# A minibinder for a bacterial DUF86 domain-containing protein

The binder covers a mostly helical surface of its target, a bacterial DUF86 domain-containing protein, where nonpolar side chains lie among charged and polar ones. The 68-residue binder meets this surface mainly with its first and third helices.

Target sequence: MNPDIVLNKIEVIRRCLSRIEEEYANDDRNLQNFTKQDSIILNLQRCCEASIDLAMHAVSELQVGVPQTSRDAFDILLSQGIIDEKLAGNMKAMVGFRNIAAHDYQAVQLEILKAILNKHLADFIAFTNALKKFASS

Starting binder: MSEEEKLEKMKRIFRAVMDMFPDFPWTEEQEELYERFERYEEEGDYEGAREELIKIMNAFFIRVFVLN

The predicted pose of the binder on its target:
Amino acid sequence: MNPDIVLNKIEVIRRCLSRIEEEYANDDRNLQNFTKQDSIILNLQRCCEASIDLAMHAVSELQVGVPQTSRDAFDILLSQGIIDEKLAGNMKAMVGFRNIAAHDYQAVQLEILKAILNKHLADFIAFTNALKKFASS
Amino acid sequence: MSEEEKLEKMKRIFRAVMDMFPDFPWTEEQEELYERFERYEEEGDYEGAREELIKIMNAFFIRVFVLN
């Protein structure tokens, strides 16, 4: 796998996470500020898009077929042992959550967003580490 | 965008999300929400129908992100 392409996509993910951390600042009260909430959701969307792009690229390098959806890409990475079942499930669920947030802002449930910010930004880091390891092998 | 168009878009989102987890068991509450969605759509209450689909998906996200 060409490591420069993987590293470029990982850098996009890292920049989006940095923006999220800047706006959230480990303080749930920042989610009451609509400008900060908008920035956080926008950057979560960008993290998801970059993660899908990275997954699709990695799958294309495996030459095991052409994924038709982001679900297919994550499932193929799981079947190849590149990511584990928990991470694959969490990444797919994150993409699903982002789809709701992008189409119906009023549907965003704050409890879910808080849990993502407190516990699940690390899933993006775990994903980038897995893909970086795969690219080096 | 009409309320019916908003519902049709949400149905596509719902299908995409739930198809990612075809073996994920639904709770009794989620099954009841789906029955309400069907009744609202049949009655032409497209906003109500859309809200029920959102509740089903949020229940799933709570199980994945909040309770997990």

All structures and effects on binding described here come from computation, and none has been measured. Each variant is made from the best design so far and compared with it, and changes are always to the binder.

## Helix 1 and the target's Arg71 and His103

What does Ile13→Val/Met20→Ala, a pair of changes in helix 1, do to the starting design?

Result: Predicted binding is about the same, and the starting design stays. Val13 keeps isoleucine's contacts with target Asn99 and His103. Ala20 still touches target Arg71 and keeps a backbone hydrogen bond to Lys92, but gives up methionine's packing against Lys92 and Val95, at no evident net cost.

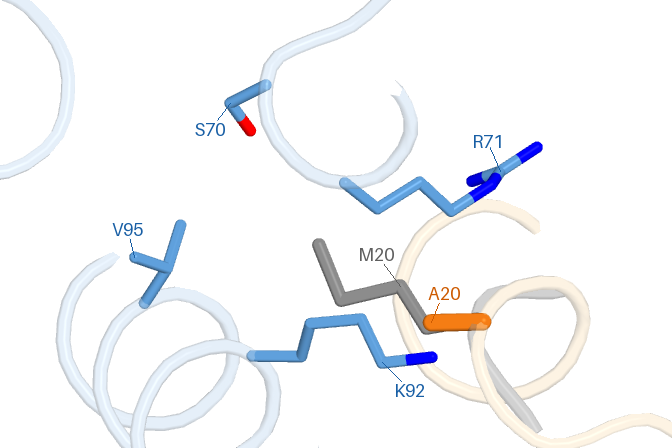
Met20→Ala is shown with the old side chain gray, the new one orange, and target Ser70, Arg71, Lys92 and Val95 blue. These views use one predicted model apiece and draw its polar contacts as dashes; a bond that most other predictions lack is treated as absent in the text.

How does Ile13→Val fare alone?

Result: The predicted effect is neutral, and the change is not kept. Valine is one carbon smaller but similarly branched, and it touches target Ile100 as well as Asn99 and His103.

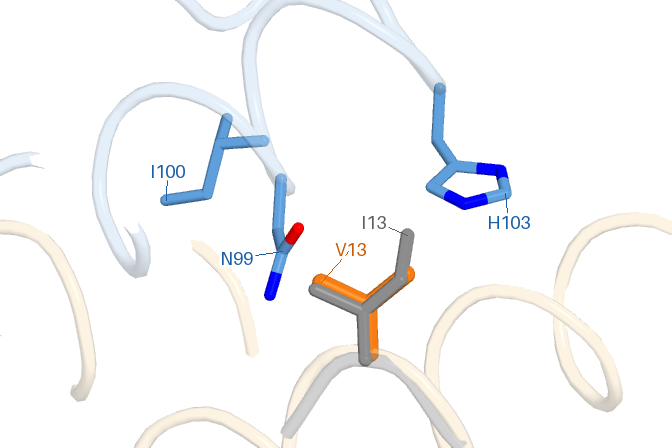
Ile13→Val is shown beside target Asn99, Ile100 and His103.

## Helix 3, the tail and the target's nonpolar patch

What follows from Phe61→Met/Phe65→Trp in helix 3?

Result: This variant is predicted to bind far more weakly and is dropped. Met61 keeps target Gly96 and Ile112 and adds Ala93, but loses Phe97 and Ile100. Trp65 reaches more of the nonpolar patch, yet its backbone no longer hydrogen-bonds to target Lys119 and His120. The larger ring may displace the helix end, although neither change is isolated here.

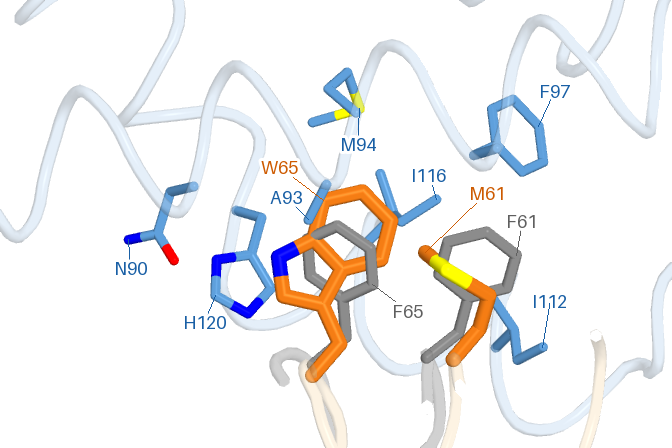
Phe61→Met/Phe65→Trp is shown among target Ala93, Met94, Phe97, Ile112, Ile116 and His120.

What is the effect of Phe61→Leu?

Result: The variant is predicted to bind better and becomes the best design so far. Leu61 keeps target Phe97 and Ile112, trading Gly96 and Ile100 for Ala93. Binder Asn58 gains a hydrogen bond to the backbone of target Gln109, while binder Arg50 loses its salt bridge to target Asp104. The smaller side chain plausibly lets helix 3 settle into a better position.

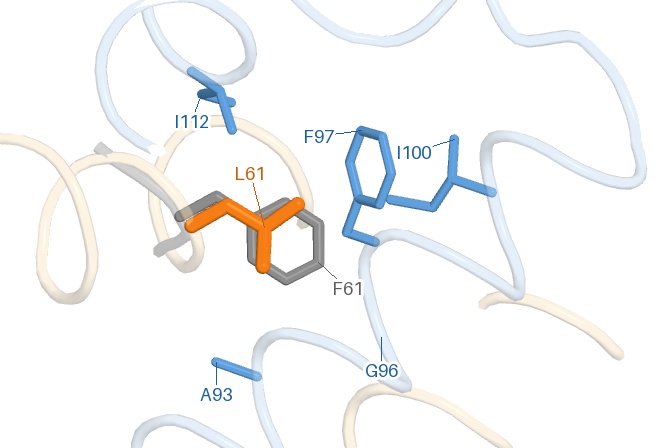
Phe61→Leu is shown with target Ala93, Gly96, Phe97, Ile100 and Ile112.

What happens with Asn68→Leu, in the loop that ends the binder?

Result: The predicted effect is strongly negative, so Asn68 stays. Asparagine only grazes target Lys86 and His120, and leucine finds no lasting partner. Helix 3 picks up some packing, but the backbone of binder Phe65 loses its hydrogen bond to target Lys119. A greasy tail may disturb this polar edge, though the contacts hardly explain so large a loss.

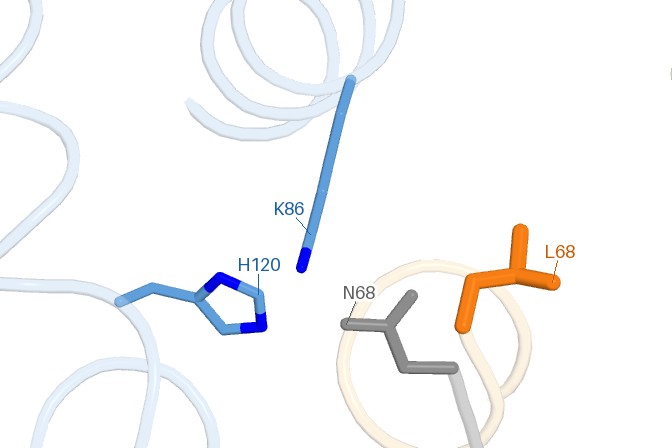
Asn68→Leu is shown near target Lys86 and His120.

## Across both contact helices

How does Met20→Leu/Phe65→Leu, with one change in each contact helix, compare?

Result: It is a better predicted binder, and both changes are carried forward. Leu20 covers target Arg71, Lys92 and Val95, as methionine does. Leu65 gives up target Met94 but keeps Ala93, Ile116 and His120, along with the backbone hydrogen bonds to Lys119 and His120. Binder Val66 gains contact with target Ala115. Leucine seems to suit both sites, but the credit cannot be divided.

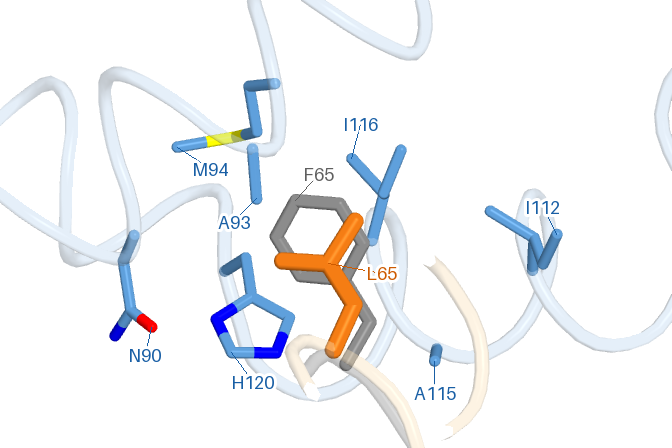
Phe65→Leu is shown with target Ala93, Met94, Ala115, Ile116 and His120.

What does Asn58→Glu in helix 3 do?

Result: The variant is predicted to bind far worse and is set aside. Asn58 hydrogen-bonds to the backbone of target Ala107 and Gln109. Glu58 still lies against Gln109 and Ile112 and hydrogen-bonds to Gln109, but the bonds to the backbone vanish. A likely reason is that asparagine's amide can donate hydrogens to backbone carbonyls, which glutamate's carboxylate cannot.

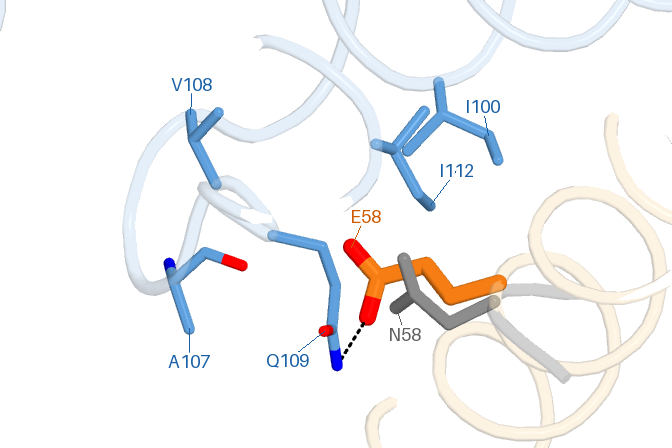
Asn58→Glu is shown beside target Ala107, Val108, Gln109 and Ile112.

## The end of helix 1, its loop and helix 2

How does the design respond to Leu20→Ser?

Result: It is predicted to bind more weakly, so Leu20 remains. Serine touches target Arg71 and Lys92 and adds a backbone hydrogen bond to Lys92, but falls short of Val95. Binder Pro22 also loses target Arg71. Leucine's nonpolar fit probably matters, but reaching Val95 cannot be the whole story, since alanine misses it too and its variant matches the methionine design.

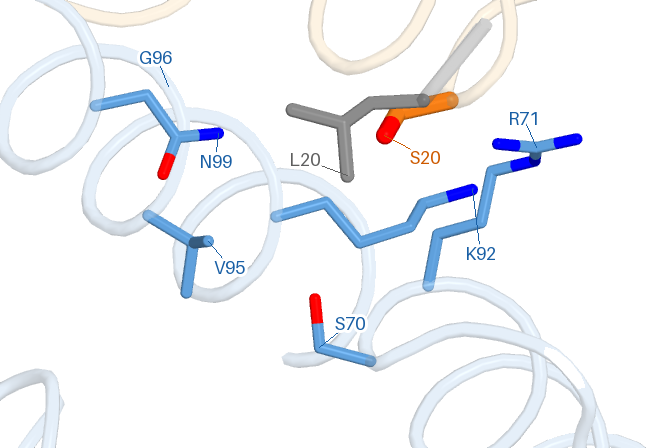
Leu20→Ser is shown with target Arg71, Lys92, Val95 and Gly96.

What comes of Pro22→Ala, in the loop after helix 1?

Result: The predicted effect is positive, making this the best design so far. Ala22 only brushes target Arg71, against which proline rests, but binder Asp19 gains a salt bridge to that arginine, and binder Leu65 reaches target Met94. On the other side of the ledger, binder Phe21 loses target Lys92, and binder Asp23 nears the like charge of target Asp75. Removing proline's rigid ring may let the neighboring backbone arrange itself better around Arg71.

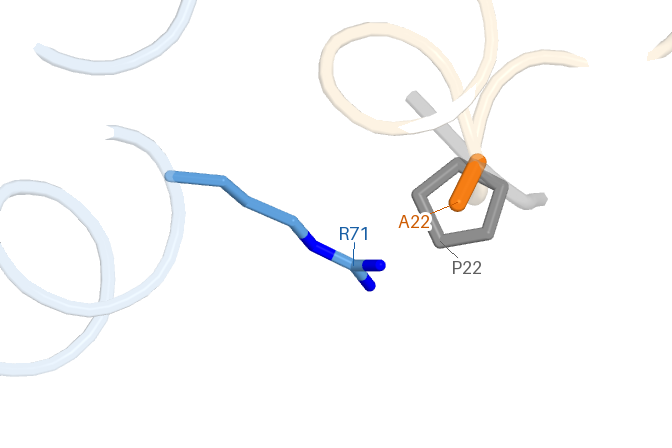
Pro22→Ala is shown next to target Arg71.

What about Glu42→Gly in helix 2?

Result: Predicted binding is essentially unchanged, and Glu42 stays. Neither residue makes lasting contact with the target. Glycine tends to destabilize helices, but no such cost shows in this comparison.

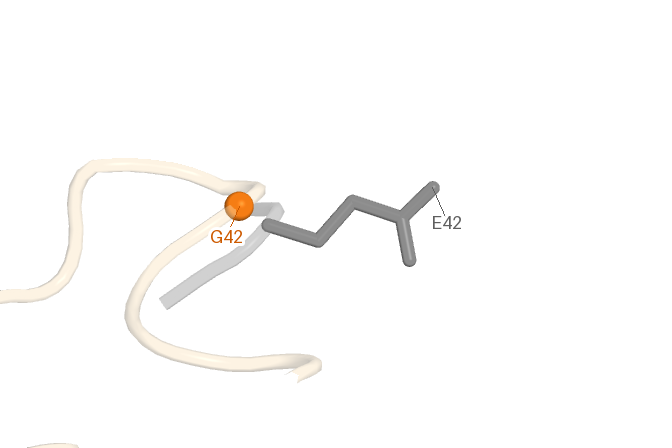
Glu42→Gly is shown with no target residue close enough to draw.

## Around the target's Gly96 and Ile100

What is the outcome of Ala16→Glu/Leu61→Phe, in helices 1 and 3?

Result: This is a poorer predicted binder, and neither change is kept. Position 16 skims target Asn99 either way. Phe61 regains target Ile100 and loses Ala93, while binder Asn58 loses its hydrogen bonds to the backbone of target Ala107 and Gln109. The salt bridge from binder Arg50 to target Asp104 returns. The ring is the likelier cause, given the earlier result for Phe61→Leu alone.

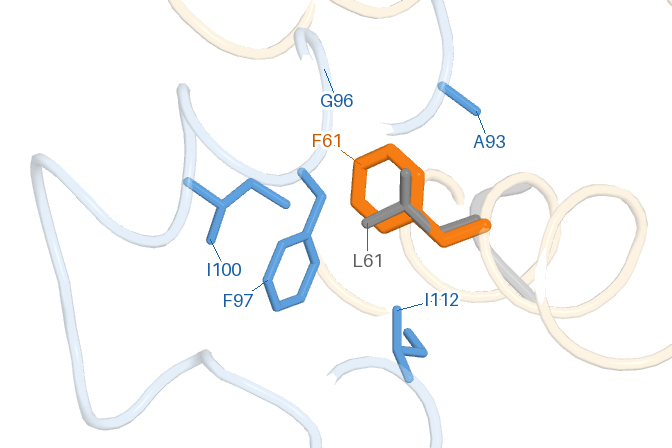
Leu61→Phe is shown among target Ala93, Gly96, Phe97, Ile100 and Ile112.

How does Leu20→Phe in helix 1 fare?

Result: It is predicted to bind worse, and leucine stays. The ring keeps target Arg71, Lys92 and Val95 and adds Ser70, but binder Leu61 loses the contact it has with target Gly96 in the best design so far. Extra bulk here may prop the binder away from the neighboring surface.

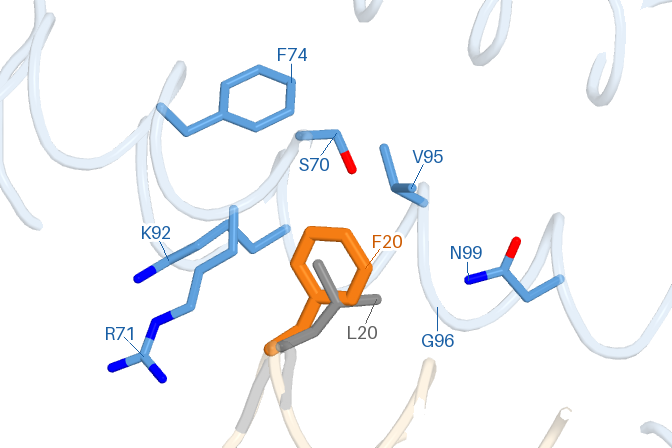
Leu20→Phe is shown with target Ser70, Arg71, Phe74, Lys92 and Val95.

What does Lys9→Ala/Ile13→Val do, earlier in helix 1?

Result: The variant is predicted to bind about as well and is not adopted. Ala9 has little of lysine's contact with target His103, while Val13 keeps target Ile100 and His103. Binder Met10 now meets His103, perhaps making up the difference.

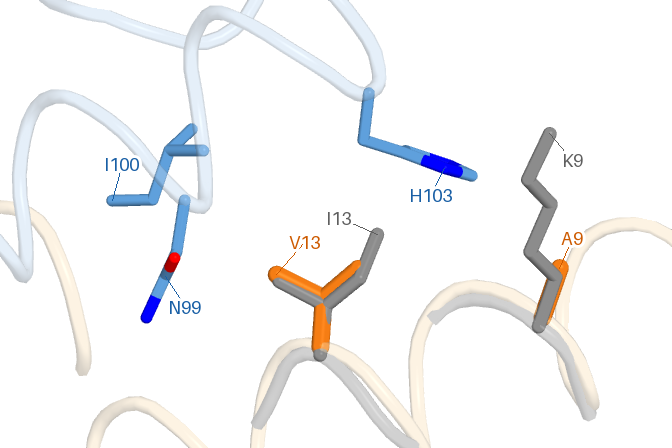
Lys9→Ala/Ile13→Val is shown beside target Asn99, Ile100 and His103.

What follows from Arg15→Asp, a charge reversal in helix 1?

Result: There is no appreciable predicted effect, and Arg15 stays. Neither side chain holds a contact with the target, which probably explains why either charge is tolerated.

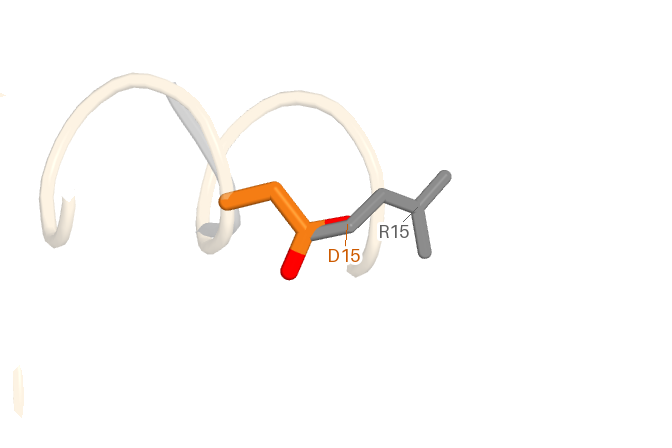
Arg15→Asp is shown with no target residue within drawing distance.

What happens with Leu61→Tyr in helix 3?

Result: This variant is a far poorer predicted binder, so Leu61 remains. Tyrosine hydrogen-bonds to the backbone of target Gly96 and, like phenylalanine, exchanges Ala93 for Ile100. Again binder Asn58 loses its bonds to the backbone of target Ala107 and Gln109, and binder Arg50 pairs with target Asp104. The repetition suggests that a ring here shifts helix 3, at a cost the new polar contacts do not repay.

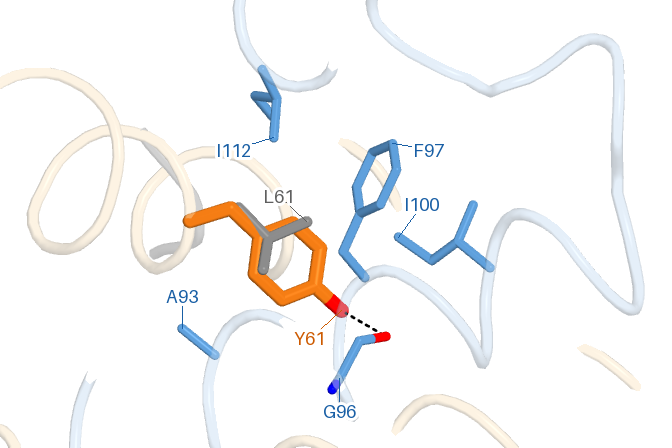
Leu61→Tyr is shown with target Ala93, Gly96, Phe97, Ile100 and Ile112.

How does Ile13→Val behave alone in the best design so far?

Result: Predicted binding is again level, and Ile13 stays. Valine preserves the contacts with target Ile100 and His103, and binder Met10 joins it at His103. Isoleucine's extra carbon appears dispensable.

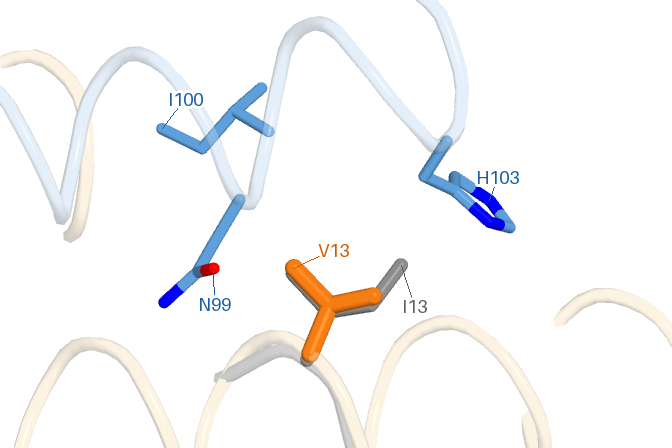
Ile13→Val is shown near target Asn99, Ile100 and His103.

What is the effect of Ala16→Gln/Phe21→Ala in helix 1?

Result: The variant is predicted to bind about equally well and is not carried forward. Gln16, like alanine, scarcely reaches target Asn99. Ala21 loses the ring's contact with target Ala93, and binder Leu61 loses target Gly96. Binder Phe60 now touches Ala93 and binder Asp23 forms a salt bridge with target Lys92, which may compensate.

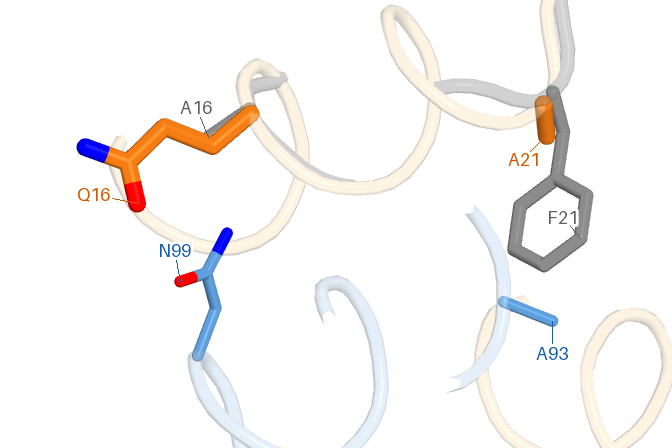
Ala16→Gln/Phe21→Ala is shown with target Ala93 and Asn99.

## The whole interface

The best design overall carries Met20→Leu/Pro22→Ala/Phe61→Leu/Phe65→Leu. It is predicted to bind far better than the start, and its interface is modelled with confidence.

Final binder: MSEEEKLEKMKRIFRAVMDLFADFPWTEEQEELYERFERYEEEGDYEGAREELIKIMNAFLIRVLVLN

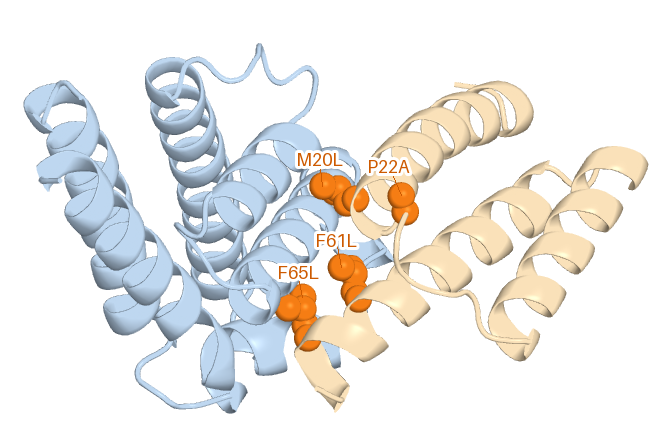
The final complex is shown with the target pale blue, the binder pale orange, and the side chains that differ from the start as orange spheres.

The predictions favor medium-sized aliphatic side chains on this target's nonpolar surface. Binder Leu61 sits against target Ala93, Gly96, Phe97 and Ile112, and binder Leu20 against target Arg71, Lys92 and Val95. Leucine also appears to suit binder position 65, by target Ala93, Ile116 and His120, though it is tested only alongside another change.

Around this core, the favored polar contacts run from binder Asn58 to the backbone of target Ala107 and Gln109, and from the backbone at the end of helix 3 to target Lys119 and His120. Alanine is preferred to proline at binder position 22, with nearby Asp19 and Asp23 pairing with target Arg71. Binder positions 9, 13, 15, 21 and 42 tolerate the changes tried, and position 16 accepts glutamine, though some of these are tested only in pairs.

In the binder, the predictions disfavor aromatic rings at 20 and 61, serine at 20, glutamate at 58, leucine at 68, and methionine at 61 combined with tryptophan at 65. They favor side chains that fit while preserving their neighbors' hydrogen bonds over larger ones that simply touch more of the target.